Q: A tyrosine on one of the target's helices stands out at this site, beside a strand carrying a phenylalanine. The target is a bacterial DUF5615 domain-containing protein, and the binder is a nanobody, numbered sequentially along its chain.

Target: MIKFLADENFNNQIVRGILRQNPDIDLVRVQDVNLSGFDDPTVLDWAAKQERIVLTHDVATMITFAYQRIQVGLSMPGLFEVSRRVPVGLAIEEIILIAECSLEGEWEGQVRFLPLR

Starting nanobody: EVQLQASGGGFVQPGGSLRLSCAASGAITNIIAQGWFRQAPGKEREFVSAIDVLEGDTHYYADSVKGRFTISRDNSKNTVYLQMNSLRAEDTATYYCAWLVFISRSDPYPYWGQGTQVTVSS

Modelled complex:
Amino acid sequence: MIKFLADENFNNQIVRGILRQNPDIDLVRVQDVNLSGFDDPTVLDWAAKQERIVLTHDVATMITFAYQRIQVGLSMPGLFEVSRRVPVGLAIEEIILIAECSLEGEWEGQVRFLPLR
Amino acid sequence: EVQLQASGGGFVQPGGSLRLSCAASGAITNIIAQGWFRQAPGKEREFVSAIDVLEGDTHYYADSVKGRFTISRDNSKNTVYLQMNSLRAEDTATYYCAWLVFISRSDPYPYWGQGTQVTVSS
């Protein structure tokens, strides 16, 4: 099953909703793994080494550094951007669907905005 | 093909000011974000400032430049600016602009400009 890392500012209602609906989903937050206050390249490197897909609301820096990893040939297991305008229920549904239906490694090198449709 | 052109770098004394510009060669639609990054020799590229266009033009700054640098944009000229005031030796770097755009509904793509050198020395 694919694993996630929620960026420090990722909406906790989404995190809690995911884990309430499917407690088998492996999702940790940046603050839960002692990465609070670390810069985006450090967070992305940790996520890659843990084989975790990043969940973020940040379009300004996190996405750009994710692409920089890809461009230089470093591993980037995946990144999903969720706009703060996306309803919480829809974000929960989309992330759970991705977790349950994706093959391992399917999102390597990919950056996508949710919802996918 | 869209190309970004960064300019406005140069030599300046500590405490001085420079204004960087980043102009696009063609029309760009569906902009997500526009920003500035910098890289000093022997260091990793770091974030400087950005405009989150998708979420109402919110401006972001790295803590190291907050209060000294101001990002702005002029849509009529397809240009983003970085006004750099109170420059310090530690601001010496090659400055790169990057524009993030949608190339399809959920697929972002970054355009990078070539760097412009900023050197702050007495």
């Amino acid at each position: 099953m694919i694993k996630f890392l929620a960026d420090e500012n990722f909406n906790n209602q989404i995190v809690r909703g995911i884990l309430r609906q499917n407690p088998d989903i492996d999702l940790v937050r940046v603050q839960d793994v002692n990465l609070s206050g670390f810069d985006d390249p450090t967070v992305l490197d940790w996520a890659a080494k843990q084989e975790r897909i990043v969940l973020t609301h940040d379009v300004a820096t996190m996405i750009t550094f994710a692409y920089q990893r890809i461009q230089v040939g470093l591993s980037m297991p995946g990144l999903f951007e969720v706009s703060r305008r996306v309803p919480v229920g829809l974000a929960i549904e989309e992330i759970i669907l991705i977790a349950e239906c994706s093959l391992e490694g399917e999102w390597e090198g990919q950056v996508r905005f949710l919802p996918l449709r | 093909e869209v190309q970004l052109q960064a300019s406005g770098g140069g030599f300046v004394q500590p405490g001085g000011s420079l204004r960087l510009s980043c102009a696009a060669s063609g029309a760009i639609t569906n902009i997500i974000a526009q920003g500035w990054f910098r890289q000093a020799p022997g260091k990793e590229r770091e974030f400087v400032s950005a405009i989150d266009v998708l979420e109402g033009d919110t401006h972001y700054y790295a803590d190291s430049v907050k209060g000294r640098f101001t990002i702005s944009r002029d849509n009529s000229k397809n240009t983003v600016y970085l006004q750099m005031n109170s420059l310090r030796a530690e601001d010496t770097a090659t400055y790169y602009c990057a524009w993030l755009v949608f190339i399809s509904r959920s697929d972002p793509y970054p355009y990078w400009g070539q760097g412009t050198q900023v050197t702050v020395s007495s």

What kind of evidence is there?

A: Every structure and outcome here is a computational prediction, and none comes from an assay. Each candidate makes one replacement in the best design so far and is compared with it.

Q: What does L100W do in CDR3, where the binder's Leu100 rests against the target's Ile63?

A: It is computed to be unfavorable. The candidate has no reliable placement on the target, perhaps because tryptophan is too bulky here.

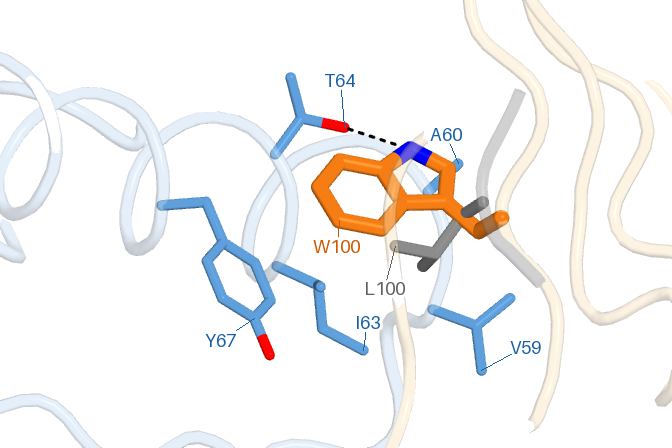
L100W near the target's Ile63, Thr64 and Tyr67, with the old side chain gray, the new one orange and target residues blue. Here and below, any dashes link polar atoms that lie close in one sampled model; a bond that most other predictions lack is treated as absent in the text.

Q: In CDR2, Glu55 hydrogen-bonds to the backbone of the target's Arg84. What about E55I?

A: This replacement is also computed to be unfavorable, and the binding mode becomes uncertain. Isoleucine's side chain cannot hydrogen-bond, and it may suit this arginine-rich loop poorly.

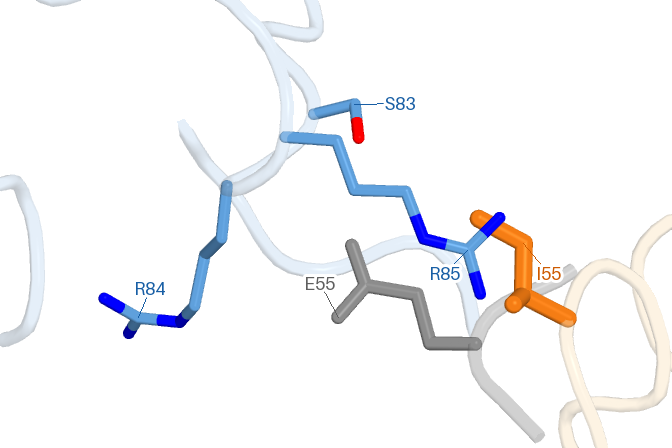
E55I, laid onto the earlier pose, with the target's Ser83, Arg84 and Arg85.

Q: Asp52, also in CDR2, lies against the target's Val59. How does D52T fare?

A: It comes out neutral and is not kept. Threonine still meets Val59, suggesting that this contact needs no charge, while the binder's Pro108 loses its packing with the target's Tyr67.

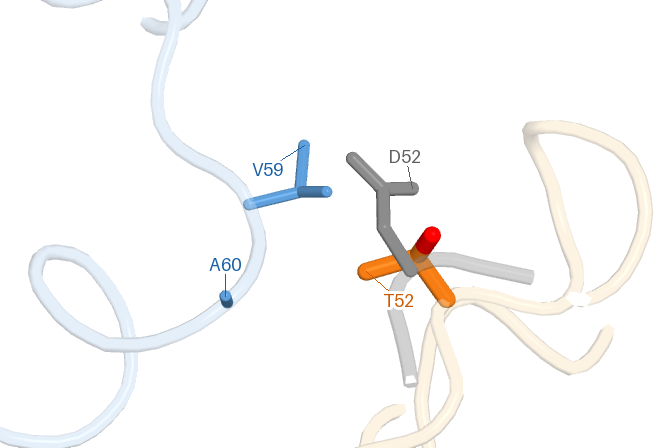
D52T beside the target's Val59 and Ala60.

Q: What about P110I, at a CDR3 proline that touches the target's Tyr67?

A: P110I is computed to be favorable and is carried forward. Isoleucine reaches the target's Thr64 as well as Tyr67, and the binder's Leu100 now meets Tyr67 too. The branched nonpolar chain probably covers the helix face more fully.

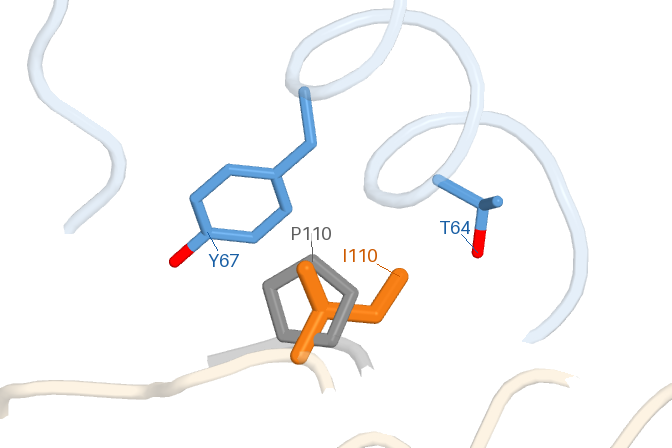
P110I with the target's Thr64 and Tyr67.

Q: In this design Glu55 only grazes the target's Ser83 and Arg85. What does E55D do?

A: Shortening the acid is computed to be unfavorable. Aspartate makes no lasting target contact, so reach may matter. Elsewhere, the binder's Arg105 gains packing with the target's Arg117, and the binder's Asp107 loses packing with the target's Arg112.

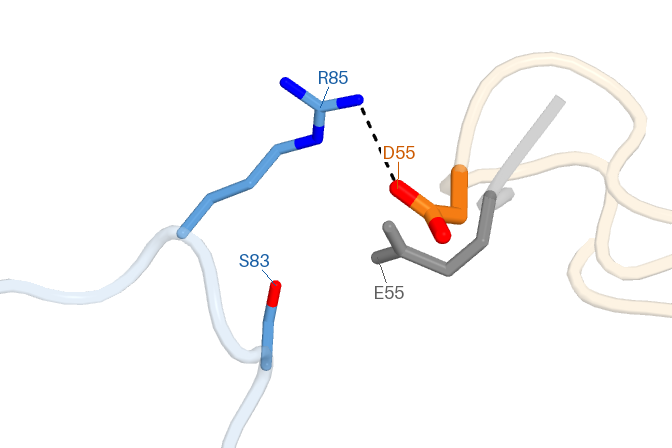
E55D near the target's Ser83 and Arg85.

Q: And I110V, where isoleucine spans the target's Thr64 and Tyr67?

A: That is computed to be unfavorable. Valine keeps Tyr67 but misses Thr64, probably for want of one carbon. The binder's Trp112 gains a hydrogen bond to the target's Gln71, while the binder's Asp107 again loses its packing.

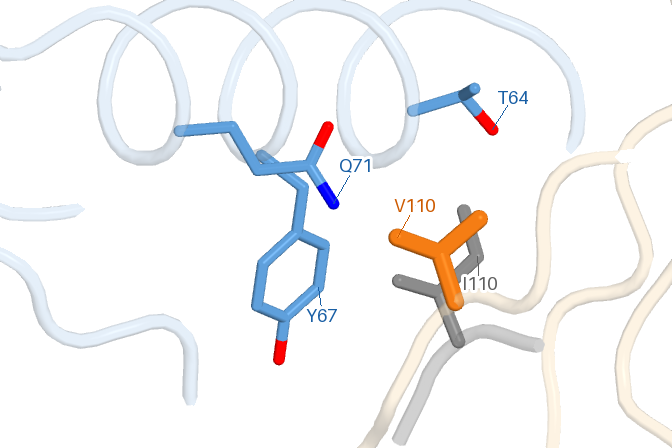
I110V with the target's Thr64, Tyr67 and Gln71.

Q: Asp107 in CDR3 lies along the target's Arg112 and forms a salt bridge with it. What happens with D107T?

A: The computed effect is neutral, so aspartate stays. Threonine hydrogen-bonds to Arg112, which may make up for the lost charge pairing.

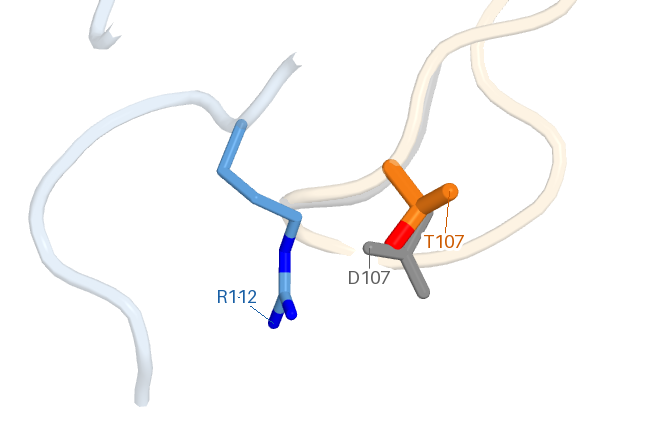
D107T beside the target's Arg112.

Q: Leu100 now touches the target's Ile63 and Tyr67. How does L100Q compare?

A: Glutamine is computed to be unfavorable. It keeps Ile63 and hydrogen-bonds to the target's Thr64 and Val59 backbone, but it loses Tyr67, and the binder's Ala33 parts from Val59. Together with the tryptophan result, this suggests a preference for a medium-sized nonpolar chain.

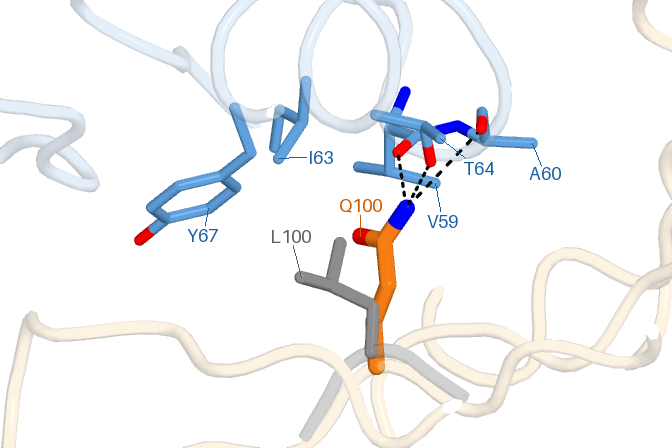
L100Q among the target's Val59, Ile63, Thr64 and Tyr67.

Q: Ser106 in CDR3 hydrogen-bonds to the target's Arg112 and pairs backbone to backbone with its Phe113. What does S106T do?

A: It is computed to be strongly favorable, giving a new best design so far. Threonine gives up the Arg112 bond, keeps the backbone pairing, and nestles against the target's Phe113 and Leu116. The binder's Arg105 gains hydrogen bonds to the target's backbone at Pro115, Leu116 and Arg117. The added methyl probably fills a small space, and threonine's preference for extended backbones may steady the pairing.

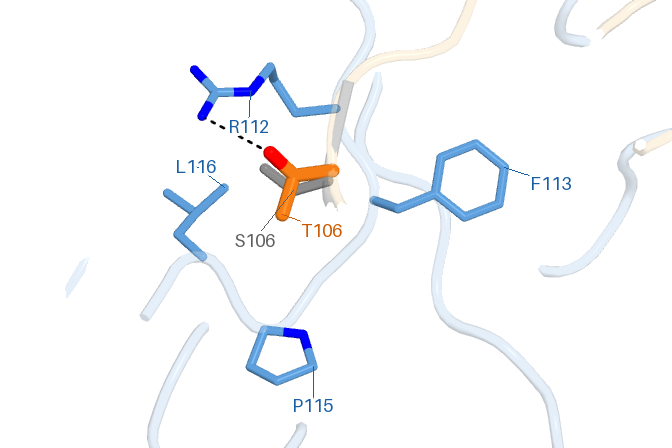
S106T with the target's Arg112, Phe113, Pro115 and Leu116.

Q: Glu55 now just brushes the target's Arg84. How does E55D fare in this setting?

A: Once more it is computed to be unfavorable. Aspartate has no steady partner, and the binder's Ala50 loses the target's Ala60. Glutamate's faint contact does little to explain the preference.

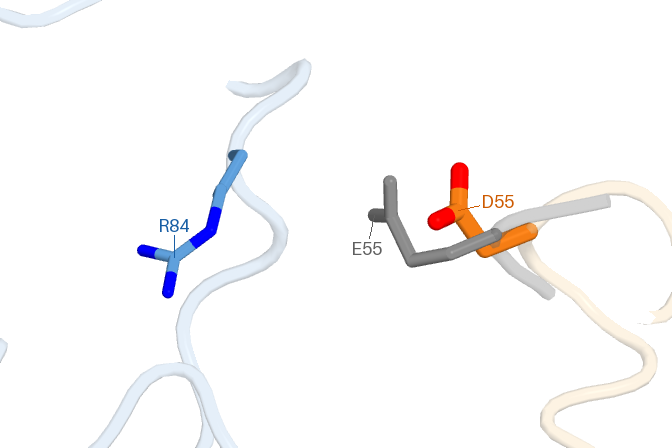
E55D near the target's Arg84.

Q: What about R105P, at the CDR3 arginine bonded to the backbone of the target's Pro115, Leu116 and Arg117?

A: The replacement is computed to be unfavorable. Proline only skims the target's Phe113. It has no hydrogen-bond donor, which likely leaves the target's tail unsecured.

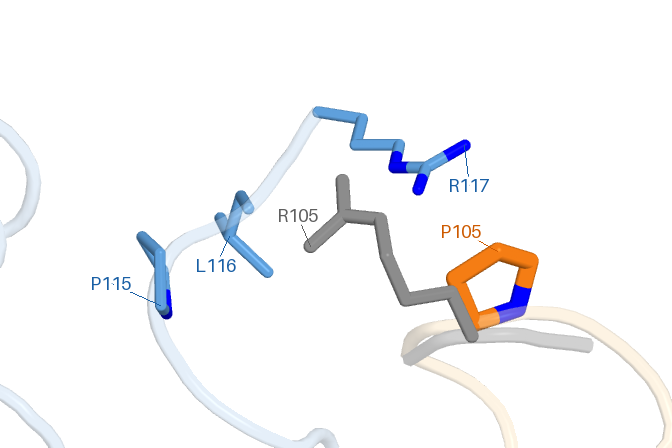
R105P beside the target's Pro115, Leu116 and Arg117.

Q: In CDR1, Ala33 touches the target's Val59. What comes of A33L?

A: It is computed to be strongly unfavorable. Leucine touches both Val59 and the target's Ala60, but the binder's Ala50 loses Ala60, and the binder's Trp112 gains a hydrogen bond to the target's Gln71. The larger chain may crowd its neighbors and shift the fit.

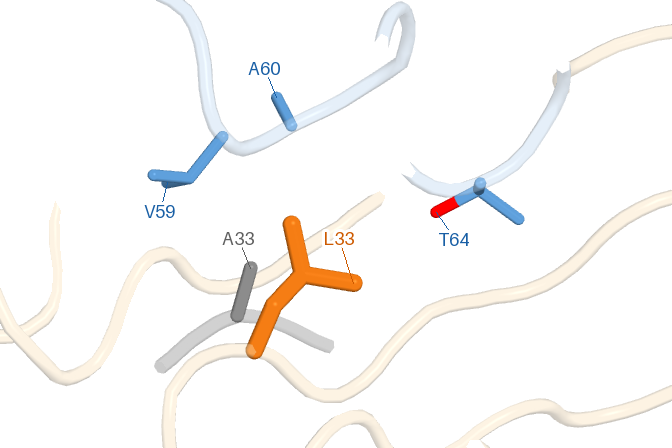
A33L with the target's Val59, Ala60 and Thr64.

Q: Pro108 in CDR3 sits among the target's Tyr67, Val111 and Phe113, and its backbone hydrogen-bonds to Tyr67. What does P108M do?

A: Methionine is computed to be strongly unfavorable, with no dependable binding mode. Proline's compact ring probably both fits this hollow and shapes the loop.

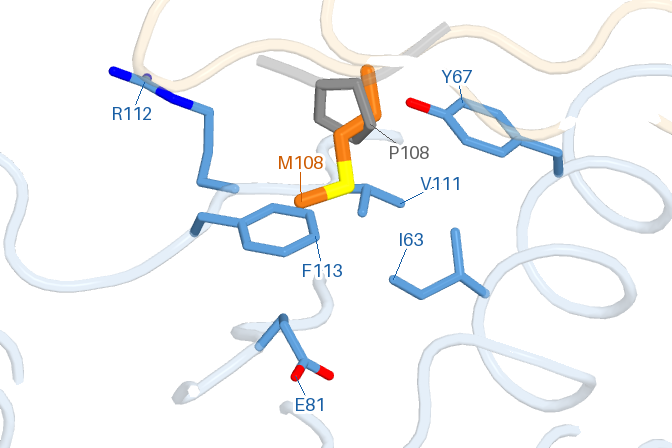
P108M, laid onto the earlier pose, with the target's Tyr67, Val111 and Phe113.

Q: Thr106 pairs with the backbone of the target's Phe113 and touches that residue and Leu116. What about T106D?

A: This candidate is computed to be strongly unfavorable, and its position on the target is unresolved. A charge likely sits badly between those nonpolar side chains.

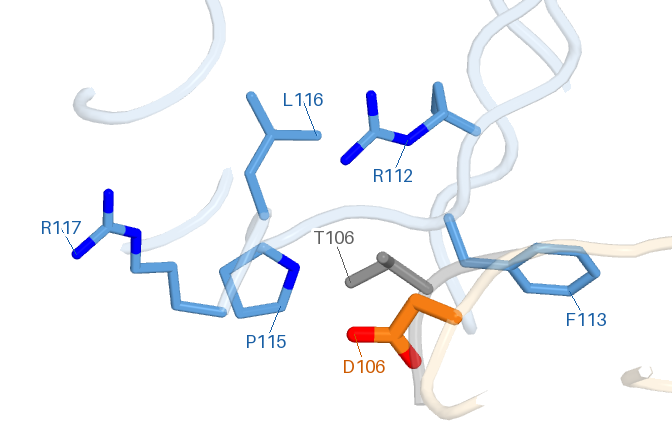
T106D near the target's Arg112, Phe113 and Leu116.

Q: And T106F, replacing the same threonine beside the target's Phe113 and Leu116?

A: It too is computed to be strongly unfavorable, again without a trustworthy placement. Being nonpolar seems insufficient, as the ring is probably too large.

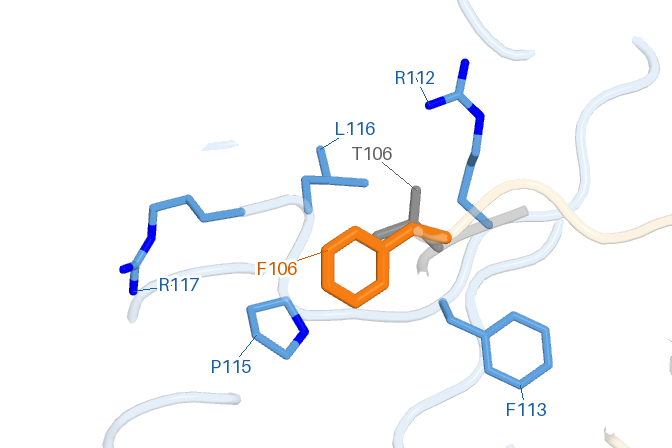
T106F near the target's Phe113, Pro115 and Leu116.

Q: How does P108W fare, at the proline among the target's Tyr67, Val111 and Phe113?

A: Tryptophan is computed to be strongly unfavorable, and no convincing complex emerges. Like methionine, it is larger than proline and removes the backbone constraint, and either could be responsible.

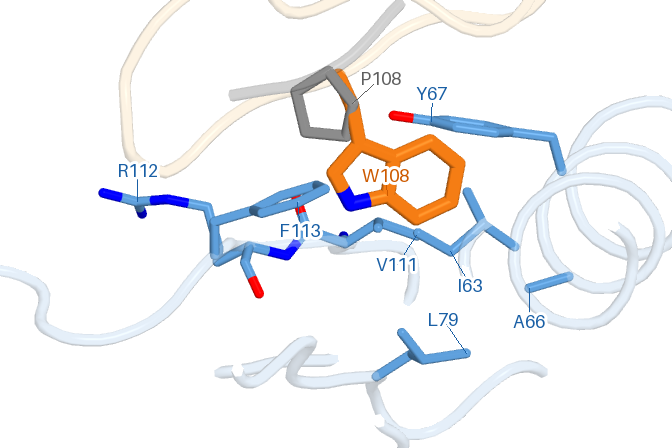
P108W, laid onto the earlier pose, with the target's Ile63, Tyr67, Val111 and Phe113.

Q: Tyr109 in CDR3 has only glancing contact with the target's Tyr67. What does Y109N do?

A: The change is computed to be favorable and joins the best design so far. Asparagine's contact with Tyr67 is just as faint. The binder's Arg45 leaves the target's Gln68, and the binder's Arg105 loses its bond to the target's Arg117 backbone. These contacts do not explain the gain.

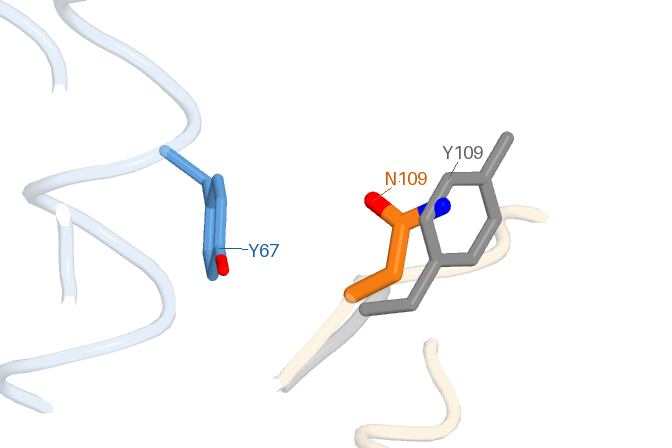
Y109N beside the target's Tyr67.

Q: Thr106 now pairs with the target's Phe113 backbone and touches its Leu116. How does T106F fare here?

A: Again it is computed to be strongly unfavorable. Phenylalanine meets the target's Leu116 and Arg117, but the backbone pairing disappears, as do the binder's Arg105 bonds to the target's Pro115 and Leu116. The binder's Arg45 regains the target's Gln68. The ring probably pushes the loop off the strand.

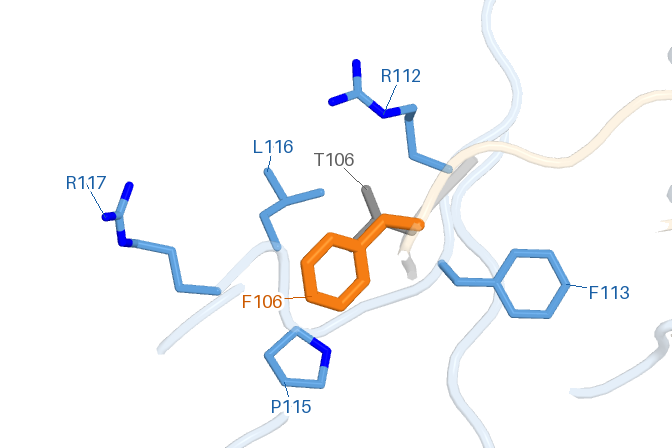
T106F with the target's Phe113, Leu116 and Arg117.

Q: What about D107V, at the aspartate that leans on the target's Arg112 and forms a salt bridge with it?

A: Valine is computed to be neutral and is not adopted. It still lies against Arg112. As with threonine, the salt bridge appears dispensable when another contact remains.

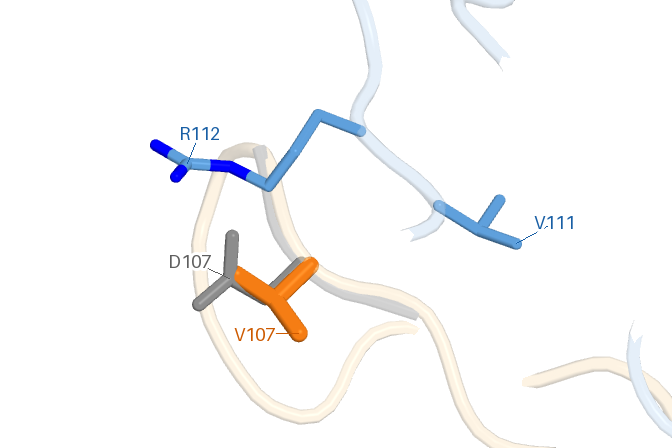
D107V with the target's Val111 and Arg112.

Q: Which design is best overall?

A: The one carrying P110I, S106T and Y109N. It is computed to be far more favorable than the start, with a confidently predicted interface.

Its sequence: EVQLQASGGGFVQPGGSLRLSCAASGAITNIIAQGWFRQAPGKEREFVSAIDVLEGDTHYYADSVKGRFTISRDNSKNTVYLQMNSLRAEDTATYYCAWLVFISRTDPNIYWGQGTQVTVSS

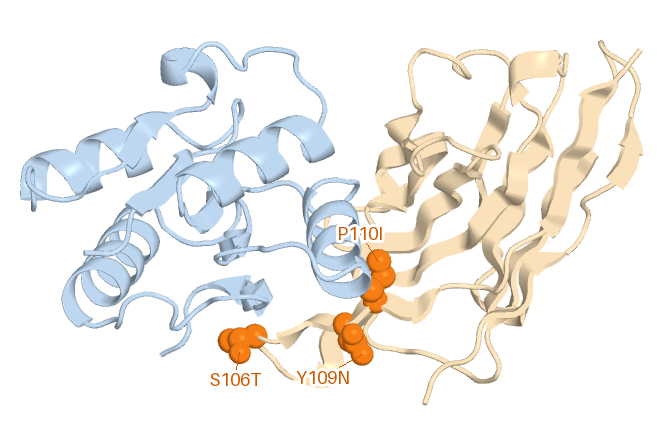
The whole final complex, with the target pale blue, the binder pale orange and the side chains changed from the start as orange spheres.

Q: What does this target want from a binder?

A: The predictions favor a CDR3 that pairs with the target's Phe113 backbone and covers the helix around its Tyr67. On the binder, that means a small, branched threonine at 106, proline in the hollow at 108, and leucine at 100 and isoleucine at 110 against the helix. Arg105 supplies hydrogen bonds to the target's tail, and the framework's Phe37, Phe47 and Trp112 extend the nonpolar cover, though these framework positions are untested.

The predictions also favor keeping the binder's Ala33 small and its Glu55 long and polar, and they prefer asparagine to tyrosine at 109 for unclear reasons. Binder positions 52 and 107 tolerate the uncharged replacements tried. They disfavor added bulk at 33, 100 and 108, an aromatic ring or acid at 106, glutamine at 100, proline at 105, and shorter chains at 55 and 110.